The target is the DUF6415 family natural product biosynthesis protein from Streptomyces niveus.

Target sequence: MSAARIPAQPDAGPGHATGWPPERPVRRLSSVTGTSQRPVAQWQPPVEAAVLARMADLLRQVIPMEQIVDDIGDVLSNQDPRPAEFADIAERLRADVARLITIAGSDRKARSDIQARLRVERARALSAQTLPELSPETLEADCRQSVGYLRRLANAADDLLEHLAEIGIVKRVA

Starting minibinder sequence: MSKEELEKLIPILVKILRKRSSPELKKLADKIEEFREKYHEKIFKGGSRKAFRKFLKVLMKFFEILAKKFKR

Predicted structure:
């Protein structure tokens, strides 16, 4: 006998491809009777507070990941960042990496996943490096080196994020 | 969840809110729809990810408020 009795709500089951509530749970077995059945409920989602709370929870999980995706995309786009932006971009990517590492370290599945651990170590190592200093005598080479660093850091963040999403630890808007 | 799924969800939520008798919920539904109409192009058809994130934060707050109101 199961320890938890979920007596009345077996049909709260999910089974939907999205992370937001579907049309109402399908209990059509008993509800599709005679008189036009239900009162014209062409609009289906249940109006329960639990559904709304679940939707808020999903968005709360997704929004920080979308911020990370934006930071990664700013670096991996076709346009290189300007030198005035290097420090700000690095700071944001390092914060993003720290957030992803925290998520991976607080989840048992991610802690035991060898691919997640490898990606954490790579992201941590890159995050610990410093931006090259810009010297007037070698400015173009220093800028290329800085862009290369930022792109490697962004790629490491992206690889970690994508893997955590693949194993179900983080949620994203597709 | 995709932007398209979010775009479809909002009219459903507005419809639910407007069928309630509470003036506060009807006013909230009006604000959600007004915000969506004003920024629809930037949020759902344009490429501004910052506007999209801002909209997600607003939507999250609305869902939290609604969930609290309906829990009673």

Every structure and every effect on binding described here is computed by a model, and none is measured.

## Candidate 1

Problem: The starting binder receives I12L/R49Q/K57A/M60L, the first substitution in helix 1 and the rest in helix 3. How does it compare?

Solution: It is inferior by the score. The model cannot place either sequence reliably on the target, so contacts offer no explanation. The start remains the running best.

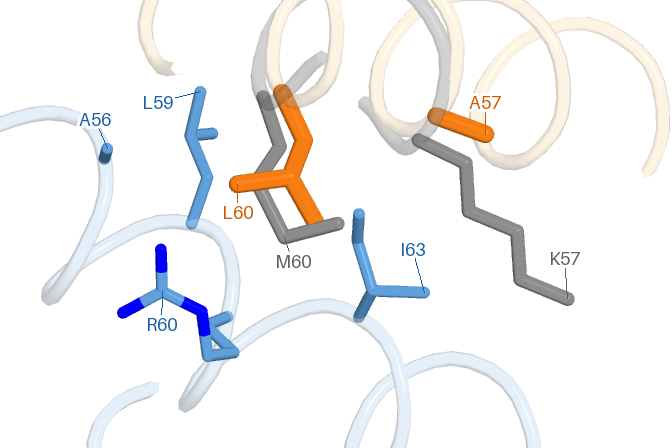
Binder M60L and K57A are overlaid near target A56, L59, R60 and I63, with old side chains gray, new ones orange and target residues blue. The close-ups each come from a single predicted structure, whose polar contacts are dashed; the discussion ignores those that don't recur across predictions.

## Candidate 2

Problem: What follows from L13F/F63W, which enlarges hydrophobic side chains in helices 1 and 3?

Solution: Predicted binding is weaker. The added aromatic bulk leaves the binding arrangement as uncertain as before.

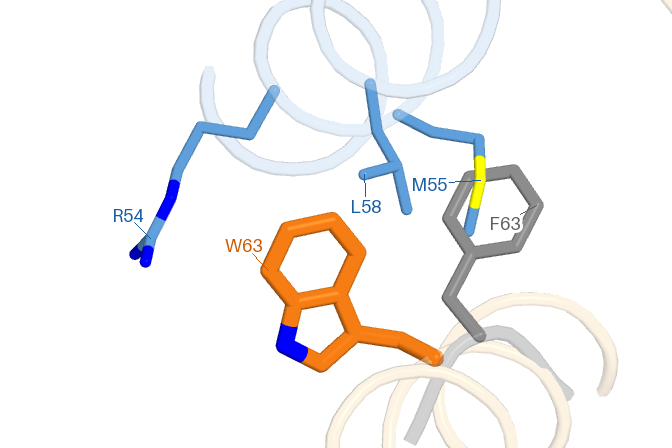
Binder F63W is overlaid near target R54, M55 and L58.

## Candidate 3

Problem: M1Y/K57L/L59K/F63K alters the binder's first residue and part of helix 3. What is the effect?

Solution: This candidate is inferior by the score and also lacks a dependable placement. Replacing hydrophobic residues with lysines may remove useful packing surface, but there are no contacts to confirm it.

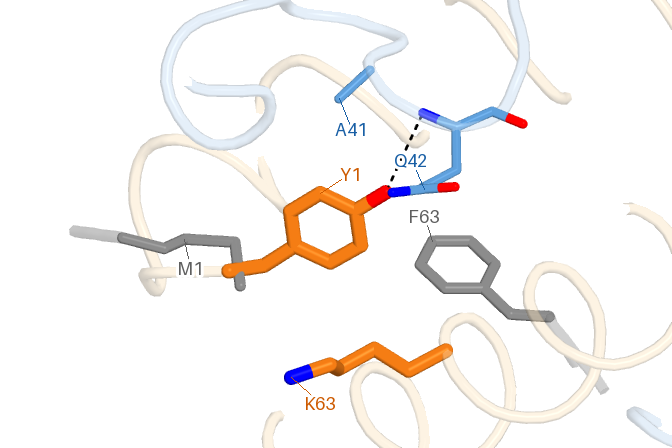
Binder F63K and M1Y are overlaid, with target A41 and Q42 drawn.

## Candidate 4

Problem: Does L9M, a lone substitution in helix 1, matter?

Solution: Predicted binding is stronger, and L9M enters the running best. The binder now docks convincingly, with its M9 against target M55 and L59. Methionine is longer and more flexible than leucine, which may help it settle onto this hydrophobic patch.

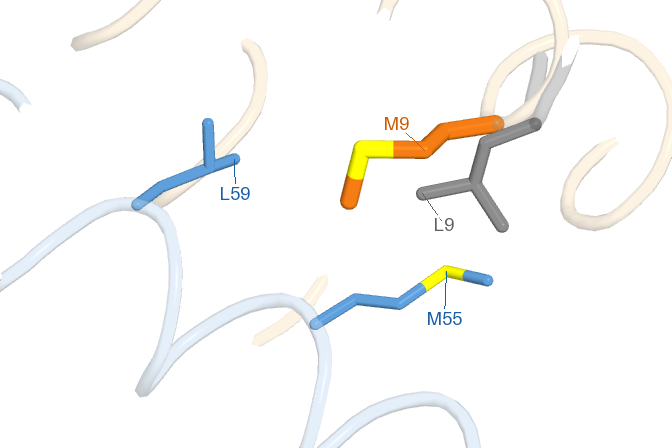
Binder L9M appears with target M55 and L59.

## Candidate 5

Problem: How does the running best respond to M1L/R20K/R49Y/M60L?

Solution: The result is inferior by the score, and the docking becomes uncertain again. All the replaced residues touch the target in the running best. Binder M1 rests on target L58, binder R20 forms a salt bridge with target E48, binder R49 pairs with target E66 and D70, and binder M60 lies against target L59, R60 and I63. Losing the charge at 49 is a plausible cause, though no substitution is isolated.

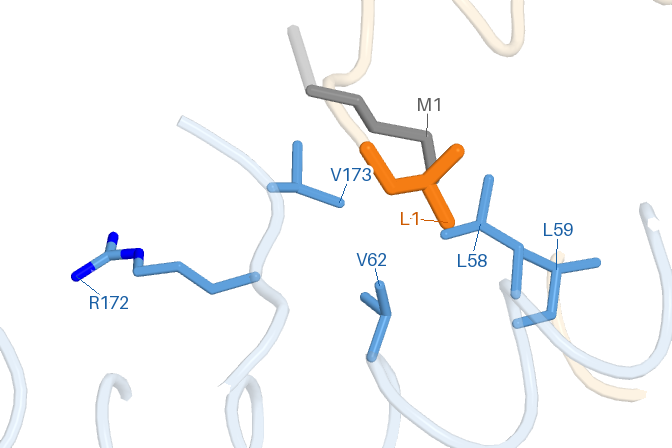
Binder M1L is overlaid near target L58, L59, V62, R172 and V173.

## Candidate 6

Problem: What does M1Y/I16N/L59W/K71M do to the running best?

Solution: Predicted binding is much weaker, with no reliable placement. Polar asparagine replaces the isoleucine that meets target E48 and L52, while large rings replace the side chains touching target L58 and L59. Any of these could disrupt packing. Binder K71 only grazes the target to begin with.

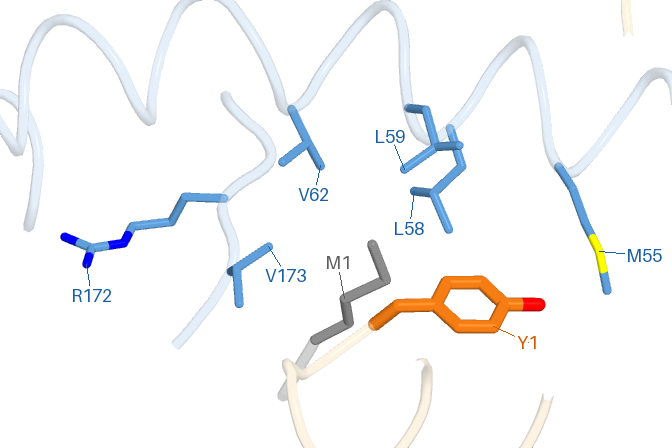
Binder M1Y is overlaid near target M55, L58, L59, V62, R172 and V173.

## Candidate 7

Problem: F52R/R53L/K57R/F63I rearranges charge and bulk along helix 3. How does it fare?

Solution: It is superior by the score and becomes the running best. Binder position 52 exchanges packing on target V173 for a salt bridge with target E66. Binder L53 gives up the old arginine's bonds to target Q67 and D70 but still lies against both, and binder R57 adds a hydrogen bond to target Q67. The smaller binder I63 keeps target L52, M55 and A56, losing L59.

Positive charge plausibly suits the acidic stretch around target E66. However, the binder also shifts and contacts change elsewhere, so the credit belongs to the set.

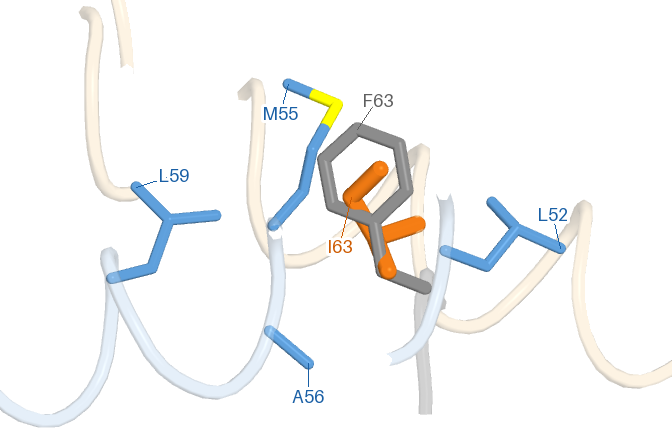
Binder F63I appears with target L52, M55, A56 and L59.

## Candidate 8

Problem: L53M exchanges one hydrophobic helix 3 residue for another. What happens?

Solution: Predicted binding is far weaker, and the model no longer places the binder with confidence. Binder L53 sits against target E66, Q67 and D70. Methionine may fail here because it offers neither leucine's branched shape nor the polar bonds of the original arginine.

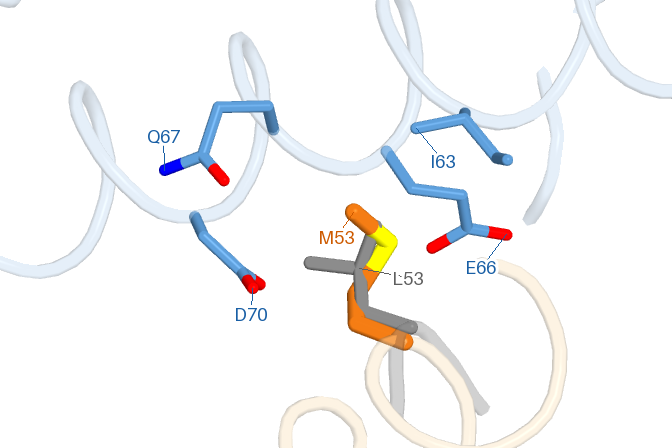
Binder L53M appears with target I63, E66, Q67 and D70.

## Candidate 9

Problem: What is the consequence of R49W in helix 3?

Solution: By the score it is greatly inferior, and the docking is lost. Binder R49 forms a salt bridge with target E66 while leaning on target V69 and D70. Tryptophan is bulky and uncharged, so the likely lesson is that this acidic site needs a flexible, positive partner. That also fits the decline of the candidate containing R49Y.

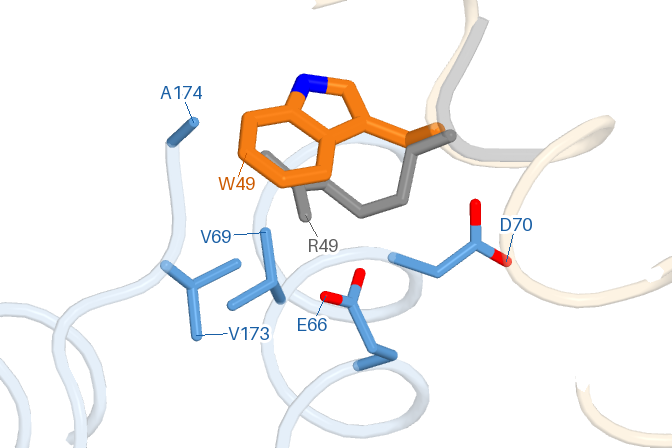
Binder R49W appears with target E66, V69, D70, V173 and A174.

## Candidate 10

Problem: How does R20Q/L53N/I63M/A67L, spanning a loop and helix 3, compare with the running best?

Solution: Predicted binding is weaker. Neutral binder Q20 loses the salt bridge to target E48, and binder N53 hydrogen-bonds to target E66 and D70 but packs less widely than leucine. Binder M63 keeps the same partners, while binder L67 reaches target L52 and A53. The binder shifts, and its losses may outweigh the new contacts.

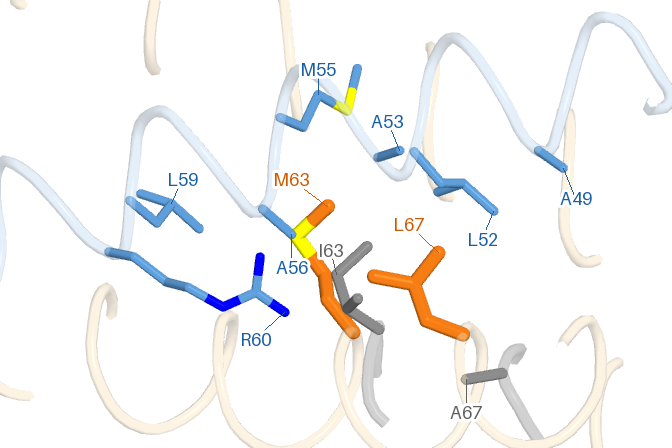
Binder I63M and A67L appear with target A49, L52, A53, M55, A56, L59 and R60.

## Candidate 11

Problem: M60L/A67L puts two leucines into helix 3. What is the result?

Solution: Predicted binding is much stronger, and both join the running best. Binder L60 keeps methionine's partners, target A56, L59, R60 and I63. Whereas alanine at 67 hardly reaches target L52, leucine covers target A49, L52 and A53, plausibly extending the buried hydrophobic surface. The binder also moves, bringing its M1 onto target L58 and V62.

Neither substitution is tested alone. Each occurs in earlier, lower-scoring combinations, so a group's result need not describe its members.

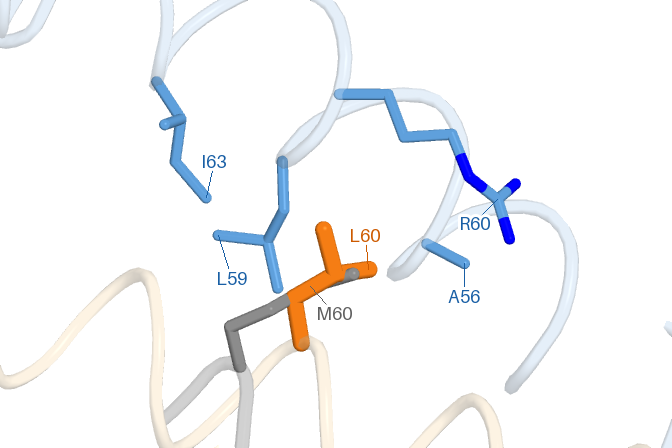
Binder M60L appears with target A56, L59, R60 and I63.

## Candidate 12

Problem: What comes of applying K19S/S22G/R52A/L56M to the running best?

Solution: The candidate is inferior by the score. Binder S19 and A52 lose the salt bridges to target E48 and E66, respectively, and position 22 has no lasting contact either way. Binder M56 adds target V62 to its partners as the binder shifts. The lost charge pairs are a plausible cause of the decline.

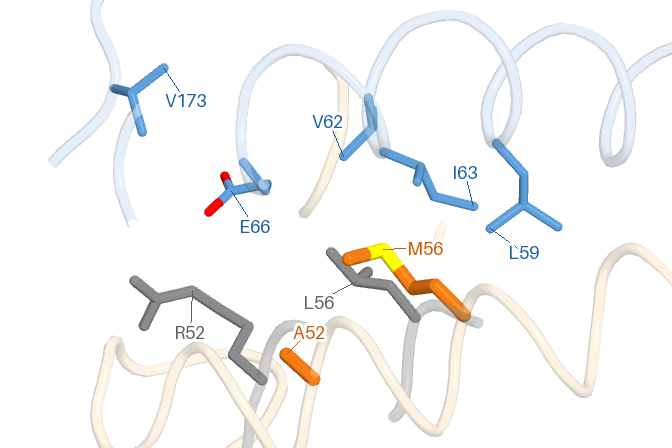
Binder L56M and R52A appear with target L59, V62, I63, E66 and V173.

## Candidate 13

Problem: I32V/L56M/L66I/F70L changes hydrophobic residues in helices 2 and 3. Where does it stand?

Solution: It is superior by the score and is carried forward as the running best. Binder M56 again reaches target V62 in addition to L59, I63 and E66, this time with binder K19 and R52 retained. Binder I66 stays on target L52, and binder V32 makes no regular contact. Binder L70 only brushes target L52, where phenylalanine also covers target E48 and A49.

Elsewhere, binder L13 gains target M55 and binder R49 pairs with target E66. Methionine's reach may help, but its share cannot be separated.

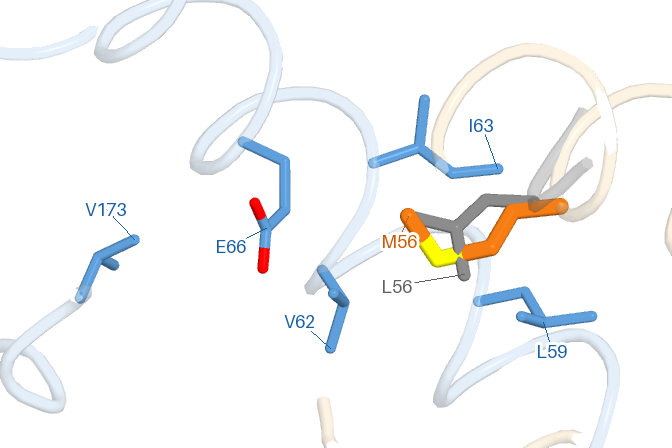
Binder L56M appears with target L59, V62, I63, E66 and V173.

## Candidate 14

Problem: What effect does R20N/S48E/L59F/L67M have across the loops and helix 3?

Solution: Predicted binding weakens. Binder N20 loses the salt bridge to target E48, echoing R20Q, and binder E48 finds no steady partner. Binder F59 adds target M55, and binder M67 trades target A49 for A53. Binder L13 and I66 lose their packing, so both charge and fit may contribute.

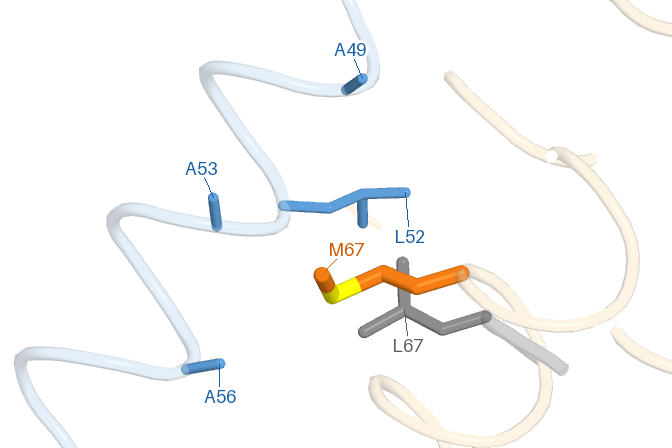
Binder L67M appears with target A49, L52, A53 and A56.

## Candidate 15

Problem: How does the running best take V14F/K31E, in helices 1 and 2?

Solution: The pair is inferior by the score. Neither position touches the target consistently, before or after, so contacts do not account for it.

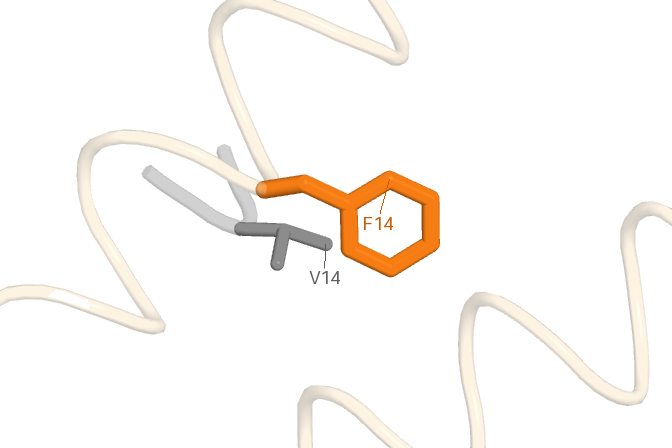
Binder V14F is shown, with no target residue near enough to draw.

## Candidate 16

Problem: D30E lengthens an acidic side chain in helix 2. What changes?

Solution: Predicted binding is about the same, and the running best keeps D30. This fits a substitution that preserves charge at a position with no steady target partner.

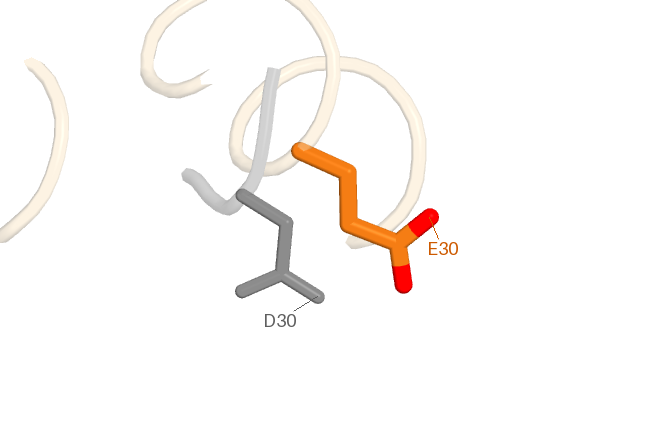
Binder D30E is shown, with no target residue in drawing range.

## Candidate 17

Problem: What does V14F do on its own?

Solution: Predicted binding is weaker, so V14F needs no help from K31E to lower it. Binder F14 has no lasting target contact, and binder M9 even gains target L58. The ring might disturb the binder's own packing, but the contacts leave the result unexplained.

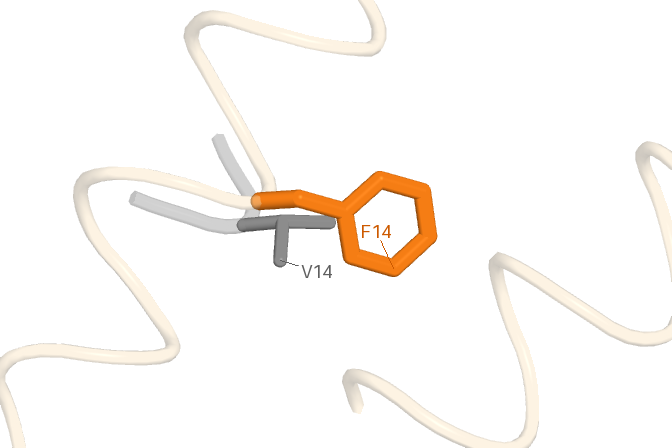
Binder V14F is shown without any nearby target residue.

## Candidate 18

Problem: How does R49G/K50H/R57Y/L70I, all within helix 3, perform?

Solution: It is inferior by the score. Binder G49 loses arginine's contacts, including the salt bridge to target E66. Binder H50 makes a hydrogen bond to target D74 in place of salt bridges to D70 and D74, and binder Y57 loses the hydrogen bond to target Q67. Binder I70 gains target A49, but the binder shifts and its L53 leaves target E66 and D70. Stripping positive charge from beside this acidic surface probably drives the decline.

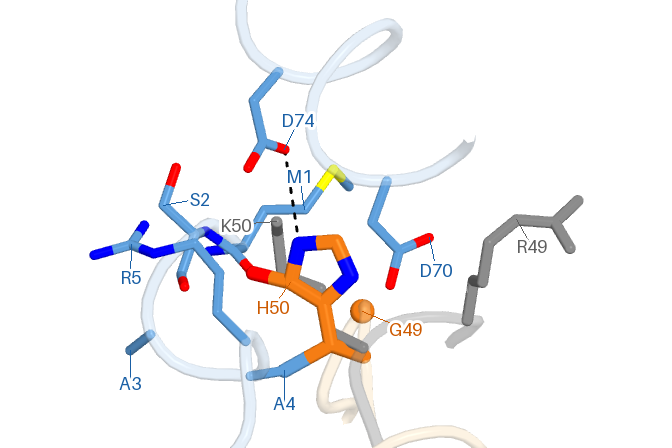
Binder K50H and R49G are overlaid, with target D70, D74 and the segment M1 to R5 drawn.

## What the predictions favor

The overall best is candidate 13, which carries L9M/I32V/F52R/R53L/L56M/K57R/M60L/F63I/L66I/A67L/F70L. Its modelled interface is confident, and its predicted binding is far stronger than the start's.

Final sequence: MSKEELEKMIPILVKILRKRSSPELKKLADKVEEFREKYHEKIFKGGSRKARLKFMRVLLKFIEIILKKLKR

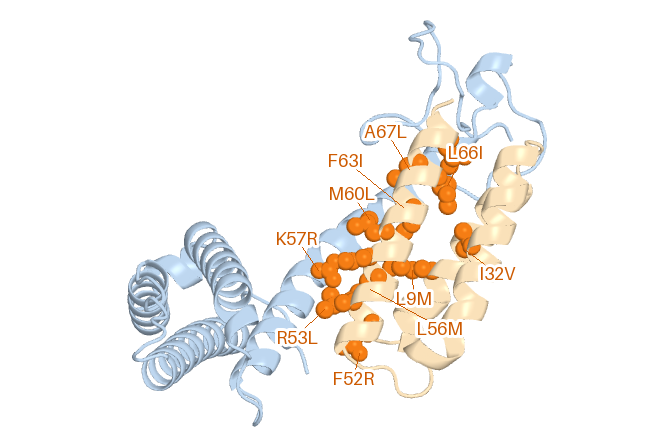
The final complex shows the target in pale blue, the binder in pale orange and side chains that differ from the start as orange spheres.

The predictions favor a hydrophobic face laid along the target's helical surface from A49 to I63. Binder helix 3 supplies most of it through M56, L59, L60, I63, I66 and L67, supported by binder M1, M9, L13 and I16. Methionine at 9 is the one gain traced to a single substitution.

They also favor positive side chains at both ends of that face: binder K19 and R20 for target E48, and binder R49, K50 and R52 for target E66, D70 and D74. Nearby, binder L53 provides packing, binder R57 hydrogen-bonds to target Q67, and binder E64 pairs with target R60.

The clearest things to avoid are tryptophan at binder position 49, methionine at 53 and phenylalanine at 14, each of which weakens predicted binding alone. Removing the positive charges at 19, 20, 50 or 52 also looks unfavorable, though that evidence comes only from combined substitutions.